# Ranking nanobody variants against FliT

The target is the flagellar protein FliT.

Target sequence: MNHAPHLYFAWQQLVEKSQLMLRLATEEQWDELIASEMAYVNAVQEIAHLTEEVDPSTTMQEQLRPMLRLILDNESKVKQLLQIRMDELAKLVGQSSVQKSVLSAYGDQGGFVLAPQDNLF

Starting nanobody, numbered sequentially along the chain rather than by an antibody scheme: QVQLVESGGGVVQPGRSLRLSCAASGFTLSDYSTGWYRQAPGKQRELVAYIFGKSGFPLYADSVKGRFTISRDNSKNTMYLQMNSLKPEDTAVYYCARLDIREYIKHYWGQGTQVTVSS

Folding the sequences together gives this model.
């Protein structure tokens, strides 16, 4: 019954982590962005764990909807910035590119847990 | 209808290998983050391995890192868990799972497949 504050807090943590990821990508702090990946995944899995125990009420769902939109928008922006950076690296490296570098291993959409699924909004 | 069906479990000796399969239907596997969980008797279900959407980037629990490999074959819409160097503590029911954001970040589970590692 009183799990709603814990669920709401977990969602606030995920919003904050998605905002951090967007800021790191915007500031071109790519190593720090990759390093933040585990914390982001852990925050998503905390929400999944809490939601498995208790489904959010209709009122709670209305409170969570704008947070989900913000998180998905932030993920989309980070994906765009990462793609631009990967395109820049491809031009600089040519045929001898470092295909197994940390950034290449992080690659396309590595680390994005909520990557495009069916539209909810 | 979203459906996940695990197979490939069995009884094996320590040090041996086993490959689990998760056949998905009703959705495209690579559009979702999916993974493997396990539950030993008397314990809570725990994450084993996870694979992210289109990128296919894997994540592993520390207890299985270096021994287990998650993968998928998109043409068969099937996810796999290759389990090498199996130990008695790997004994559990293994479940595949899909994350669903329409349910405000919730898992869909398969039925489970038993893996037993004993001498």
């Amino acid at each position: 019954m009183n799990h709603a504050p814990h669920l709401y807090f977990a969602w606030q943590q995920l919003v904050e982590k998605s905002q951090l990821m967007l800021r790191l990508a915007t500031e071109e702090q790519w190593d720090e962005l990759i390093a933040s990946e585990m914390a982001y995944v852990n925050a998503v899995q905390e929400i999944a764990h809490l939601t498995e125990e208790v489904d959010p009420s209709t009122t709670m769902q209305e409170q969570l909807r704008p947070m989900l939109r913000l998180i998905l928008d932030n993920e989309s922006k980070v994906k765009q910035l990462l793609q631009i950076r990967m395109d820049e690296l491809a031009k600089l490296v040519g045929q001898s590119s470092v295909q197994k570098s940390v950034l290449s291993a992080y690659g396309d959409q590595g680390g994005f847990v909520l990557a495009p699924q069916d539209n909810l909004f | 209808q979203v459906q996940l069906v695990e197979s490939g479990g069995g009884v094996v000796q320590p040090g041996r290998s086993l490959r689990l399969s998760c056949a998905a239907s009703g959705f495209t596997l690579s559009d979702y983050s999916t993974g493997w969980y396990r539950q030993a008797p008397g314990k809570q279900r725990e994450l084993v391995a996870y694979i992210f959407g289109k990128s296919g980037f894997p994540l592993y629990a520390d207890s299985v890192k270096g021994r287990f490999t998650i993968s998928r074959d998109n043409s068969k819409n099937t996810m796999y868990l290759q389990m090498n160097s199996l130990k008695p503590e790997d004994t559990a029911v293994y479940y595949c799972a899909r994350l669903d954001i329409r349910e405000y970040i919730k898992h869909y589970w398969g039925q489970g497949t038993q893996v037993t590692v004993s001498s």

All structures and outcomes here are computed predictions, untested by experiment.

## Trial 1: Y104H

Binder Y104, in CDR3, rests against target W11, Q61, L64, R65 and L68. Which tag fits the prediction for Y104H: better, worse or tie?

Result: Worse. The variant cannot be placed reliably on FliT, and the starting design remains the baseline. Histidine may be too small and polar for this largely nonpolar patch.

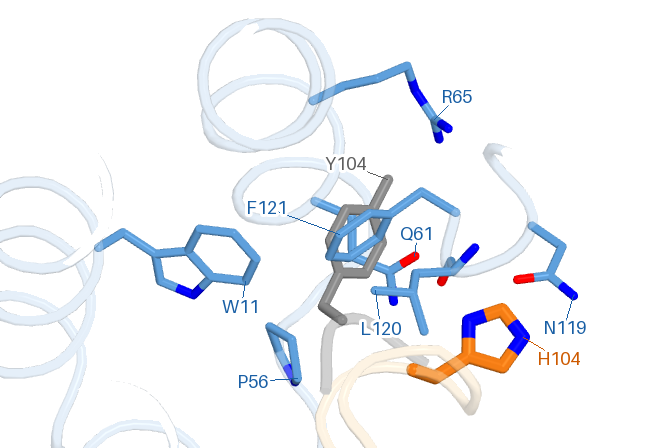
Y104H near target W11, Q61 and R65, with the old side chain gray, the new one orange and target residues blue. In every panel, a dashed line is a polar contact in that particular model; the description keeps to bonds found in a majority of the models.

## Trial 2: Y50D and L99H

Binder Y50 (CDR2) grazes target Q45 and V113, while binder L99 (CDR3) brushes target V44, A48, V113, L114 and Q117. Would a Y50D, L99H variant lose grip?

Result: Yes, its predicted grip loosens. No dependable binding arrangement emerges. Added polarity beside nonpolar surface may be costly, but either substitution could be responsible.

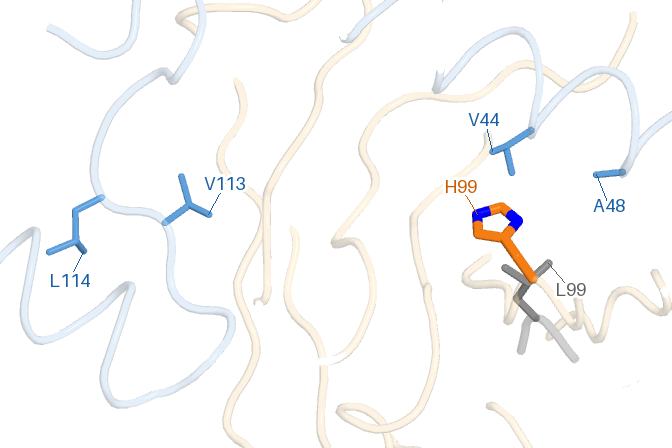
L99H with target V44, A48, V113 and L114.

## Trial 3: Y104N

Asparagine puts a short amide where binder Y104 meets target W11 and its neighbours. If I introduce Y104N, does binding go down?

Result: Yes, predicted binding drops. The binder's placement is again uncertain. Like histidine, asparagine probably offers too little nonpolar surface.

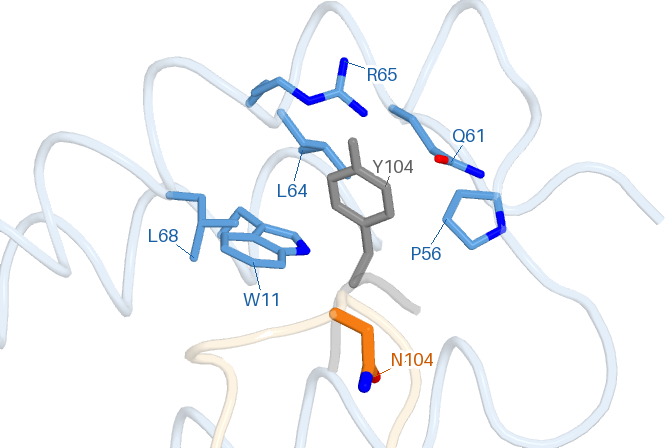
Y104N with target W11, Q61, L64 and L68.

## Trial 4: Y32H and K54V

Binder Y32 (CDR1) lies against target Q117, and binder K54 (CDR2) just reaches target Q109. Do Y32H and K54V together hurt or help binding?

Result: They help predicted binding greatly, and this variant becomes the baseline. The binder shifts, setting V54 against target E75, V78 and K79, while H32 has no lasting contact. Binder Y50 gains target V41, and binder F52 trades target G111 for M21 and Y40. Valine plausibly suits target V78 and avoids a like charge beside K79, though neither substitution is tested alone.

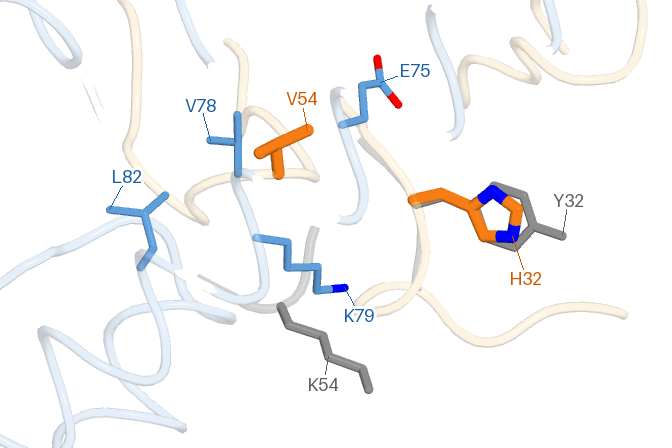
K54V and Y32H with target E75, V78, K79 and L82, the old binder overlaid on the new pose.

## Trial 5: S55A and L59I

In CDR2, binder S55 hydrogen-bonds to target E37, and binder L59 contacts target E37, M38 and V41. Would the S55A, L59I variant outcompete the baseline?

Result: No, it is predicted to lose by a wide margin. Binder I59 keeps the same partners, but A55 only skims target L82. Losing serine's bond to target E37 is a likely cause, although isoleucine's different branching may contribute.

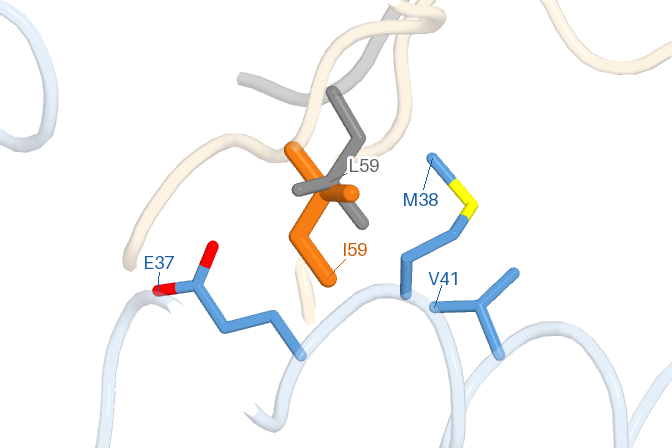
L59I with target E37, M38 and V41.

## Trial 6: Y104R

Binder Y104 now sits against target W11, Q61, L64 and L68 and hydrogen-bonds to the Q61 backbone. Is Y104R predicted to be better, worse or a tie?

Result: Worse, by far. The model finds no convincing placement. A flexible, charged side chain seems a poor replacement for a ring among tryptophan and leucines.

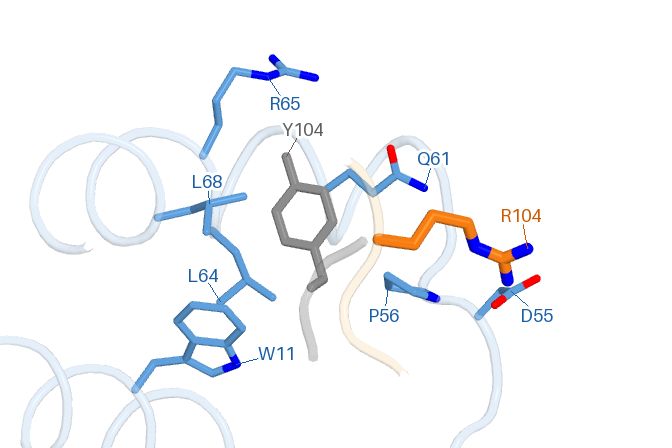
Y104R overlaid on the earlier design's pose, with target W11, Q61, L64 and L68.

## Trial 7: V54W and G56H

Binder V54 touches target E75, V78 and K79, while its CDR2 neighbour G56 has no regular partner. Would V54W with G56H loosen the binder's grip?

Result: No, the predicted grip stays about the same, and the baseline is kept. Binder W54 adds target M21, E37 and Y40 and a hydrogen bond to E75, while H56 stays unengaged. Binder F52 loses target M21 and E37, so tryptophan may largely take over surface that was already covered.

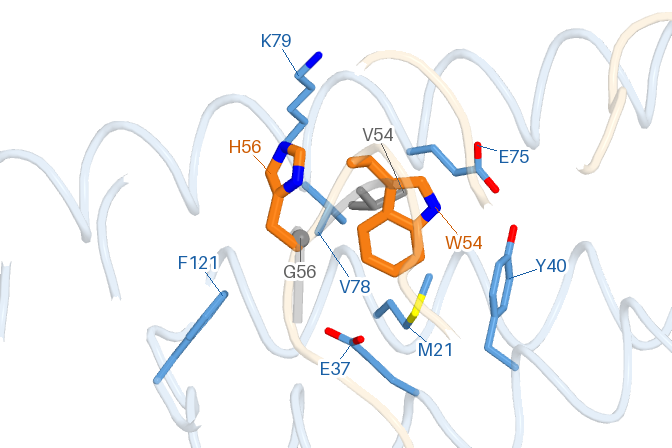
V54W and G56H with target M21, E37, Y40 and E75.

## Trial 8: G56M and Y104M

Binder G56 makes no persistent contact, whereas Y104 occupies the patch around target W11. If I introduce G56M and Y104M, does binding go down?

Result: Yes, computed binding drops. Binder M56 finds no steady partner, and M104 meets target T51, P56 and Q61 while giving up W11, L64 and L68. This suggests that nonpolar character alone cannot replace tyrosine's ring and hydroxyl, though G56M may share the blame.

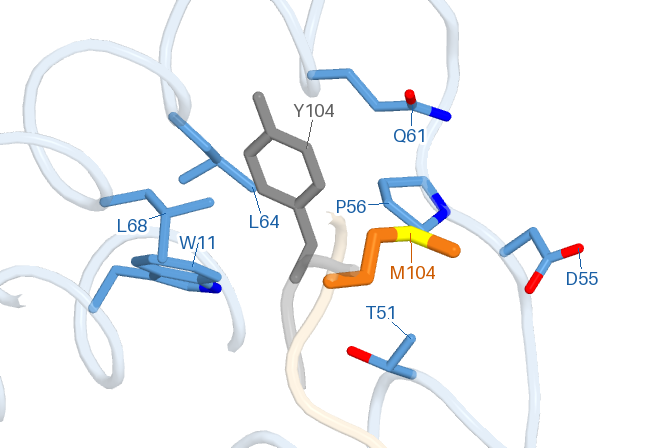
Y104M with target W11, T51, P56 and Q61.

## Trial 9: L99F and Y104H

Binder L99 leans on target V44, and binder Y104 on target W11, Q61, L64 and L68. Does pairing L99F with Y104H hurt or help?

Result: It hurts predicted binding severely. Without a trustworthy pose, contacts cannot explain the loss. Y104H is unfavorable alone in trial 1, so phenylalanine's own effect is unclear.

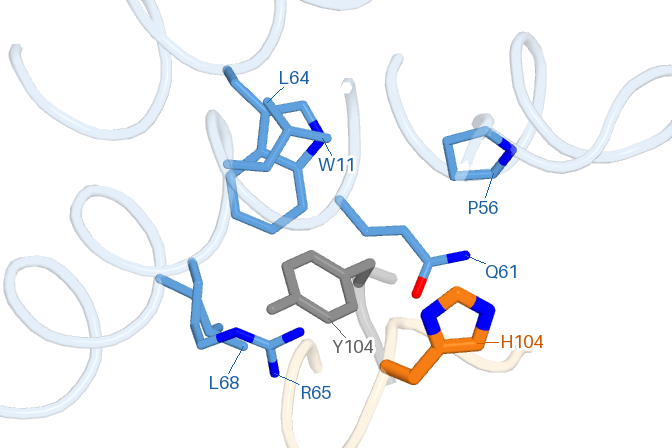
Y104H with target W11, L64, R65 and L68.

## Trial 10: I101V and R102L

Binder I101 and R102, in CDR3, both touch target L72. Would the I101V, R102L variant outcompete the baseline?

Result: No, it is expected to lose. Both new residues keep target L72, and binder V101 adds target I71 and E75. Elsewhere, binder K106 loses its salt bridge to target D55, which may outweigh the added packing.

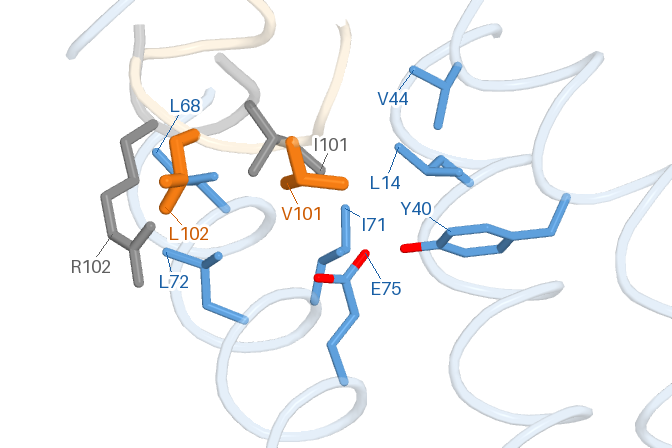
I101V and R102L with target L68, I71, L72 and E75.

## Trial 11: F57M

Binder F57, in CDR2, rests on target I34. Which tag fits the prediction for F57M: better, worse or tie?

Result: Better, and F57M joins the baseline. Binder M57 lies against target E37 and M38. Its flexible chain probably follows this helix surface more closely than a rigid ring can.

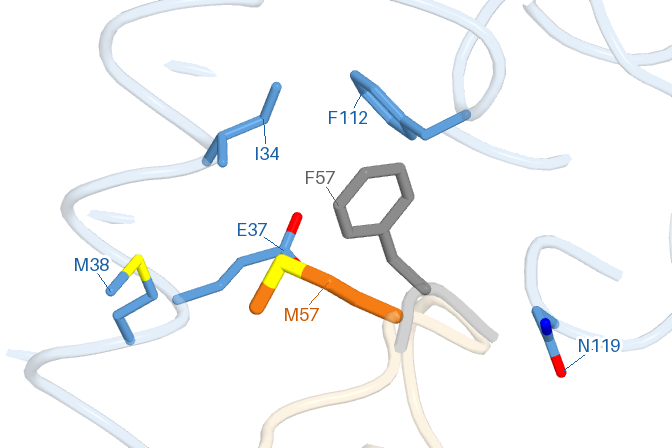
F57M with target I34, E37, M38 and F112.

## Trial 12: S30D and Y104R

Binder S30 (CDR1) grazes target K79, and binder Y104 still covers the patch at target W11. Would an S30D, Y104R variant lose grip?

Result: Yes, its modelled grip loosens sharply. Binder D30 hardly engages target K79 despite their opposite charges, and binder R104 only brushes target L68. Given trial 6, losing tyrosine is probably the main cost.

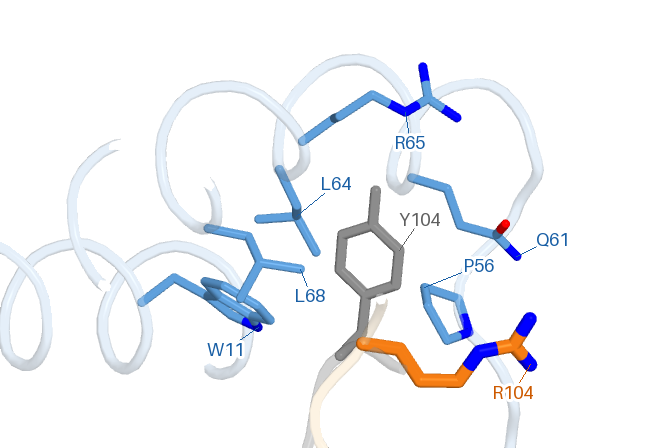
Y104R with target W11, Q61 and L68.

## Trial 13: Y50V and V54Y

Binder Y50 contacts target V41, and binder V54 contacts target E75, V78 and K79. If I introduce Y50V and V54Y, does binding go down?

Result: Yes, predicted binding drops steeply. Binder V50 scarcely reaches target V41, binder Y54 exchanges target K79 for M21, and binder S55 loses its bond to target E37. Since tryptophan is tolerated at position 54 in trial 7, bulk there seems an incomplete explanation, and the missing Y50 ring may matter.

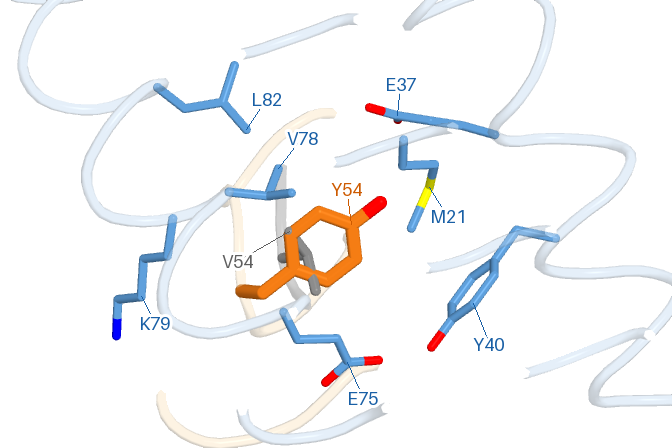
V54Y with target M21, E75, V78 and K79.

## Trial 14: L99I

Binder L99 sits against target V44. Does swapping it for its isomer, L99I, hurt or help?

Result: Neither, as predicted binding is about level, and the baseline keeps leucine. Binder I99 touches target V44 more lightly, while binder I101 gains target E75. These small changes may cancel.

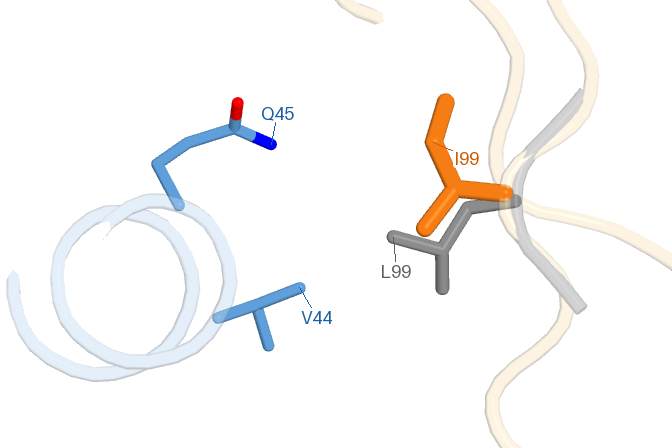
L99I with target V44 and Q45.

## Trial 15: V54S and Y104N

Binder V54 meets the helix around target V78, and binder Y104 the patch around target W11. Would the V54S, Y104N variant outcompete the baseline?

Result: No, it is predicted to lose heavily. Its position on FliT is unresolved. Small polar side chains plausibly sacrifice packing at both sites, though only Y104N has been tested alone.

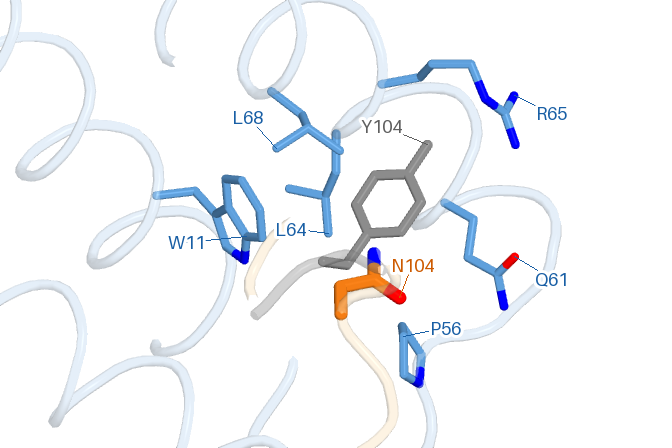
Y104N with target W11, Q61, L64 and L68.

## Trial 16: S30V

Binder S30 makes only glancing contact with target K79. Is S30V predicted to be better, worse or a tie?

Result: A tie, so the baseline stands. Binder V30 has no sustained contact, suggesting that this position contributes little.

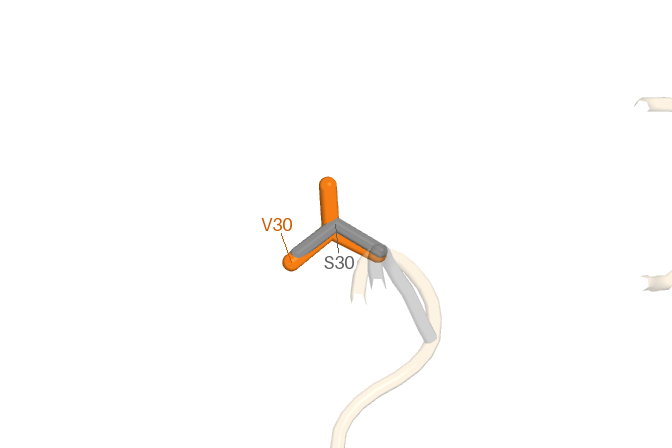
S30V, with no target residue near enough to draw.

## Trial 17: Y104R and I105L

Binder Y104 and I105, in CDR3, share target W11. The tyrosine also meets target Q61, L64 and L68, and the isoleucine target V44, I47 and A48. Would Y104R with I105L loosen the grip?

Result: Yes, the predicted grip is much looser. Binder R104 has no stable partner, and L105 touches target W11 and Q61 but leaves V44, I47 and A48. Arginine alone could account for the loss, so leucine's effect remains open.

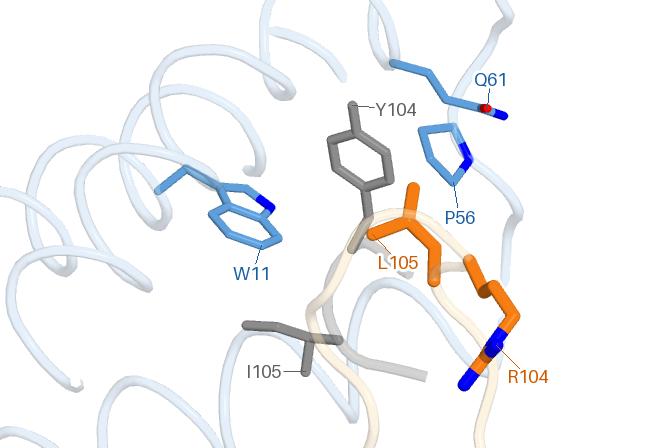
I105L and Y104R with target W11, P56 and Q61, the old binder overlaid on the new pose.

## Trial 18: P58A and I101M

Binder P58 (CDR2) has no consistent contact, and I101 now only skims target Y40, L68, I71, L72 and E75. If I introduce P58A and I101M, does binding go down?

Result: No, predicted binding goes up, and both substitutions are kept. Binder A58 forms a backbone-to-backbone hydrogen bond with target F112, and binder M101 settles against target L68 and L72. Binder Y50 gains a bond to target Q45, although binder Y104 loses its bond to target Q61. Replacing proline supplies a backbone NH, and methionine has a longer reach, so either could explain the gain.

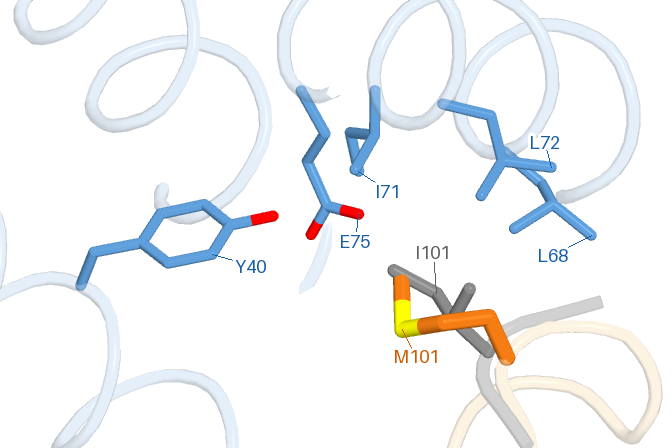
I101M with target Y40, L68, I71, L72 and E75.

## The best design

The best design carries Y32H, K54V, F57M, P58A and I101M. It ranks far above the start, and its interface is predicted with confidence.

Final sequence: QVQLVESGGGVVQPGRSLRLSCAASGFTLSDHSTGWYRQAPGKQRELVAYIFGVSGMALYADSVKGRFTISRDNSKNTMYLQMNSLKPEDTAVYYCARLDMREYIKHYWGQGTQVTVSS

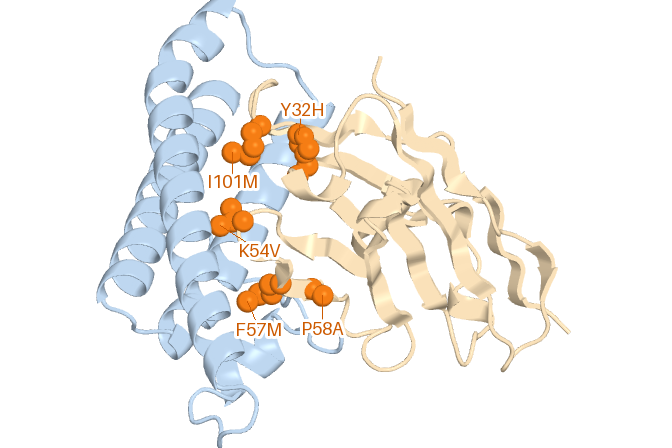
The final complex, with the target pale blue, the binder pale orange and side chains that differ from the start as orange spheres.

## What the predictions favor against FliT

In CDR3, the predictions favor tyrosine at binder position 104, against target W11, L64 and L68. Nonpolar binder residues L99, M101 and I105 cover helix surface including target V44, I47 and L72, while the positive binder K106 pairs with target D55.

In CDR2, the favored design sets aromatic Y50 and F52 against target V41, with binder L59 alongside. It has an uncharged packing residue at 54, a hydroxyl at 55 for target E37, and flexible methionine at 57. The backbones of binder A58 and framework Y60 hydrogen-bond to the target loop around F112.

Above all, the predictions argue against replacing binder Y104, since every variant lacking it ranks lower. Paired substitutions also caution, less directly, against shrinking binder Y50, removing the S55 hydroxyl or disturbing the K106 salt bridge.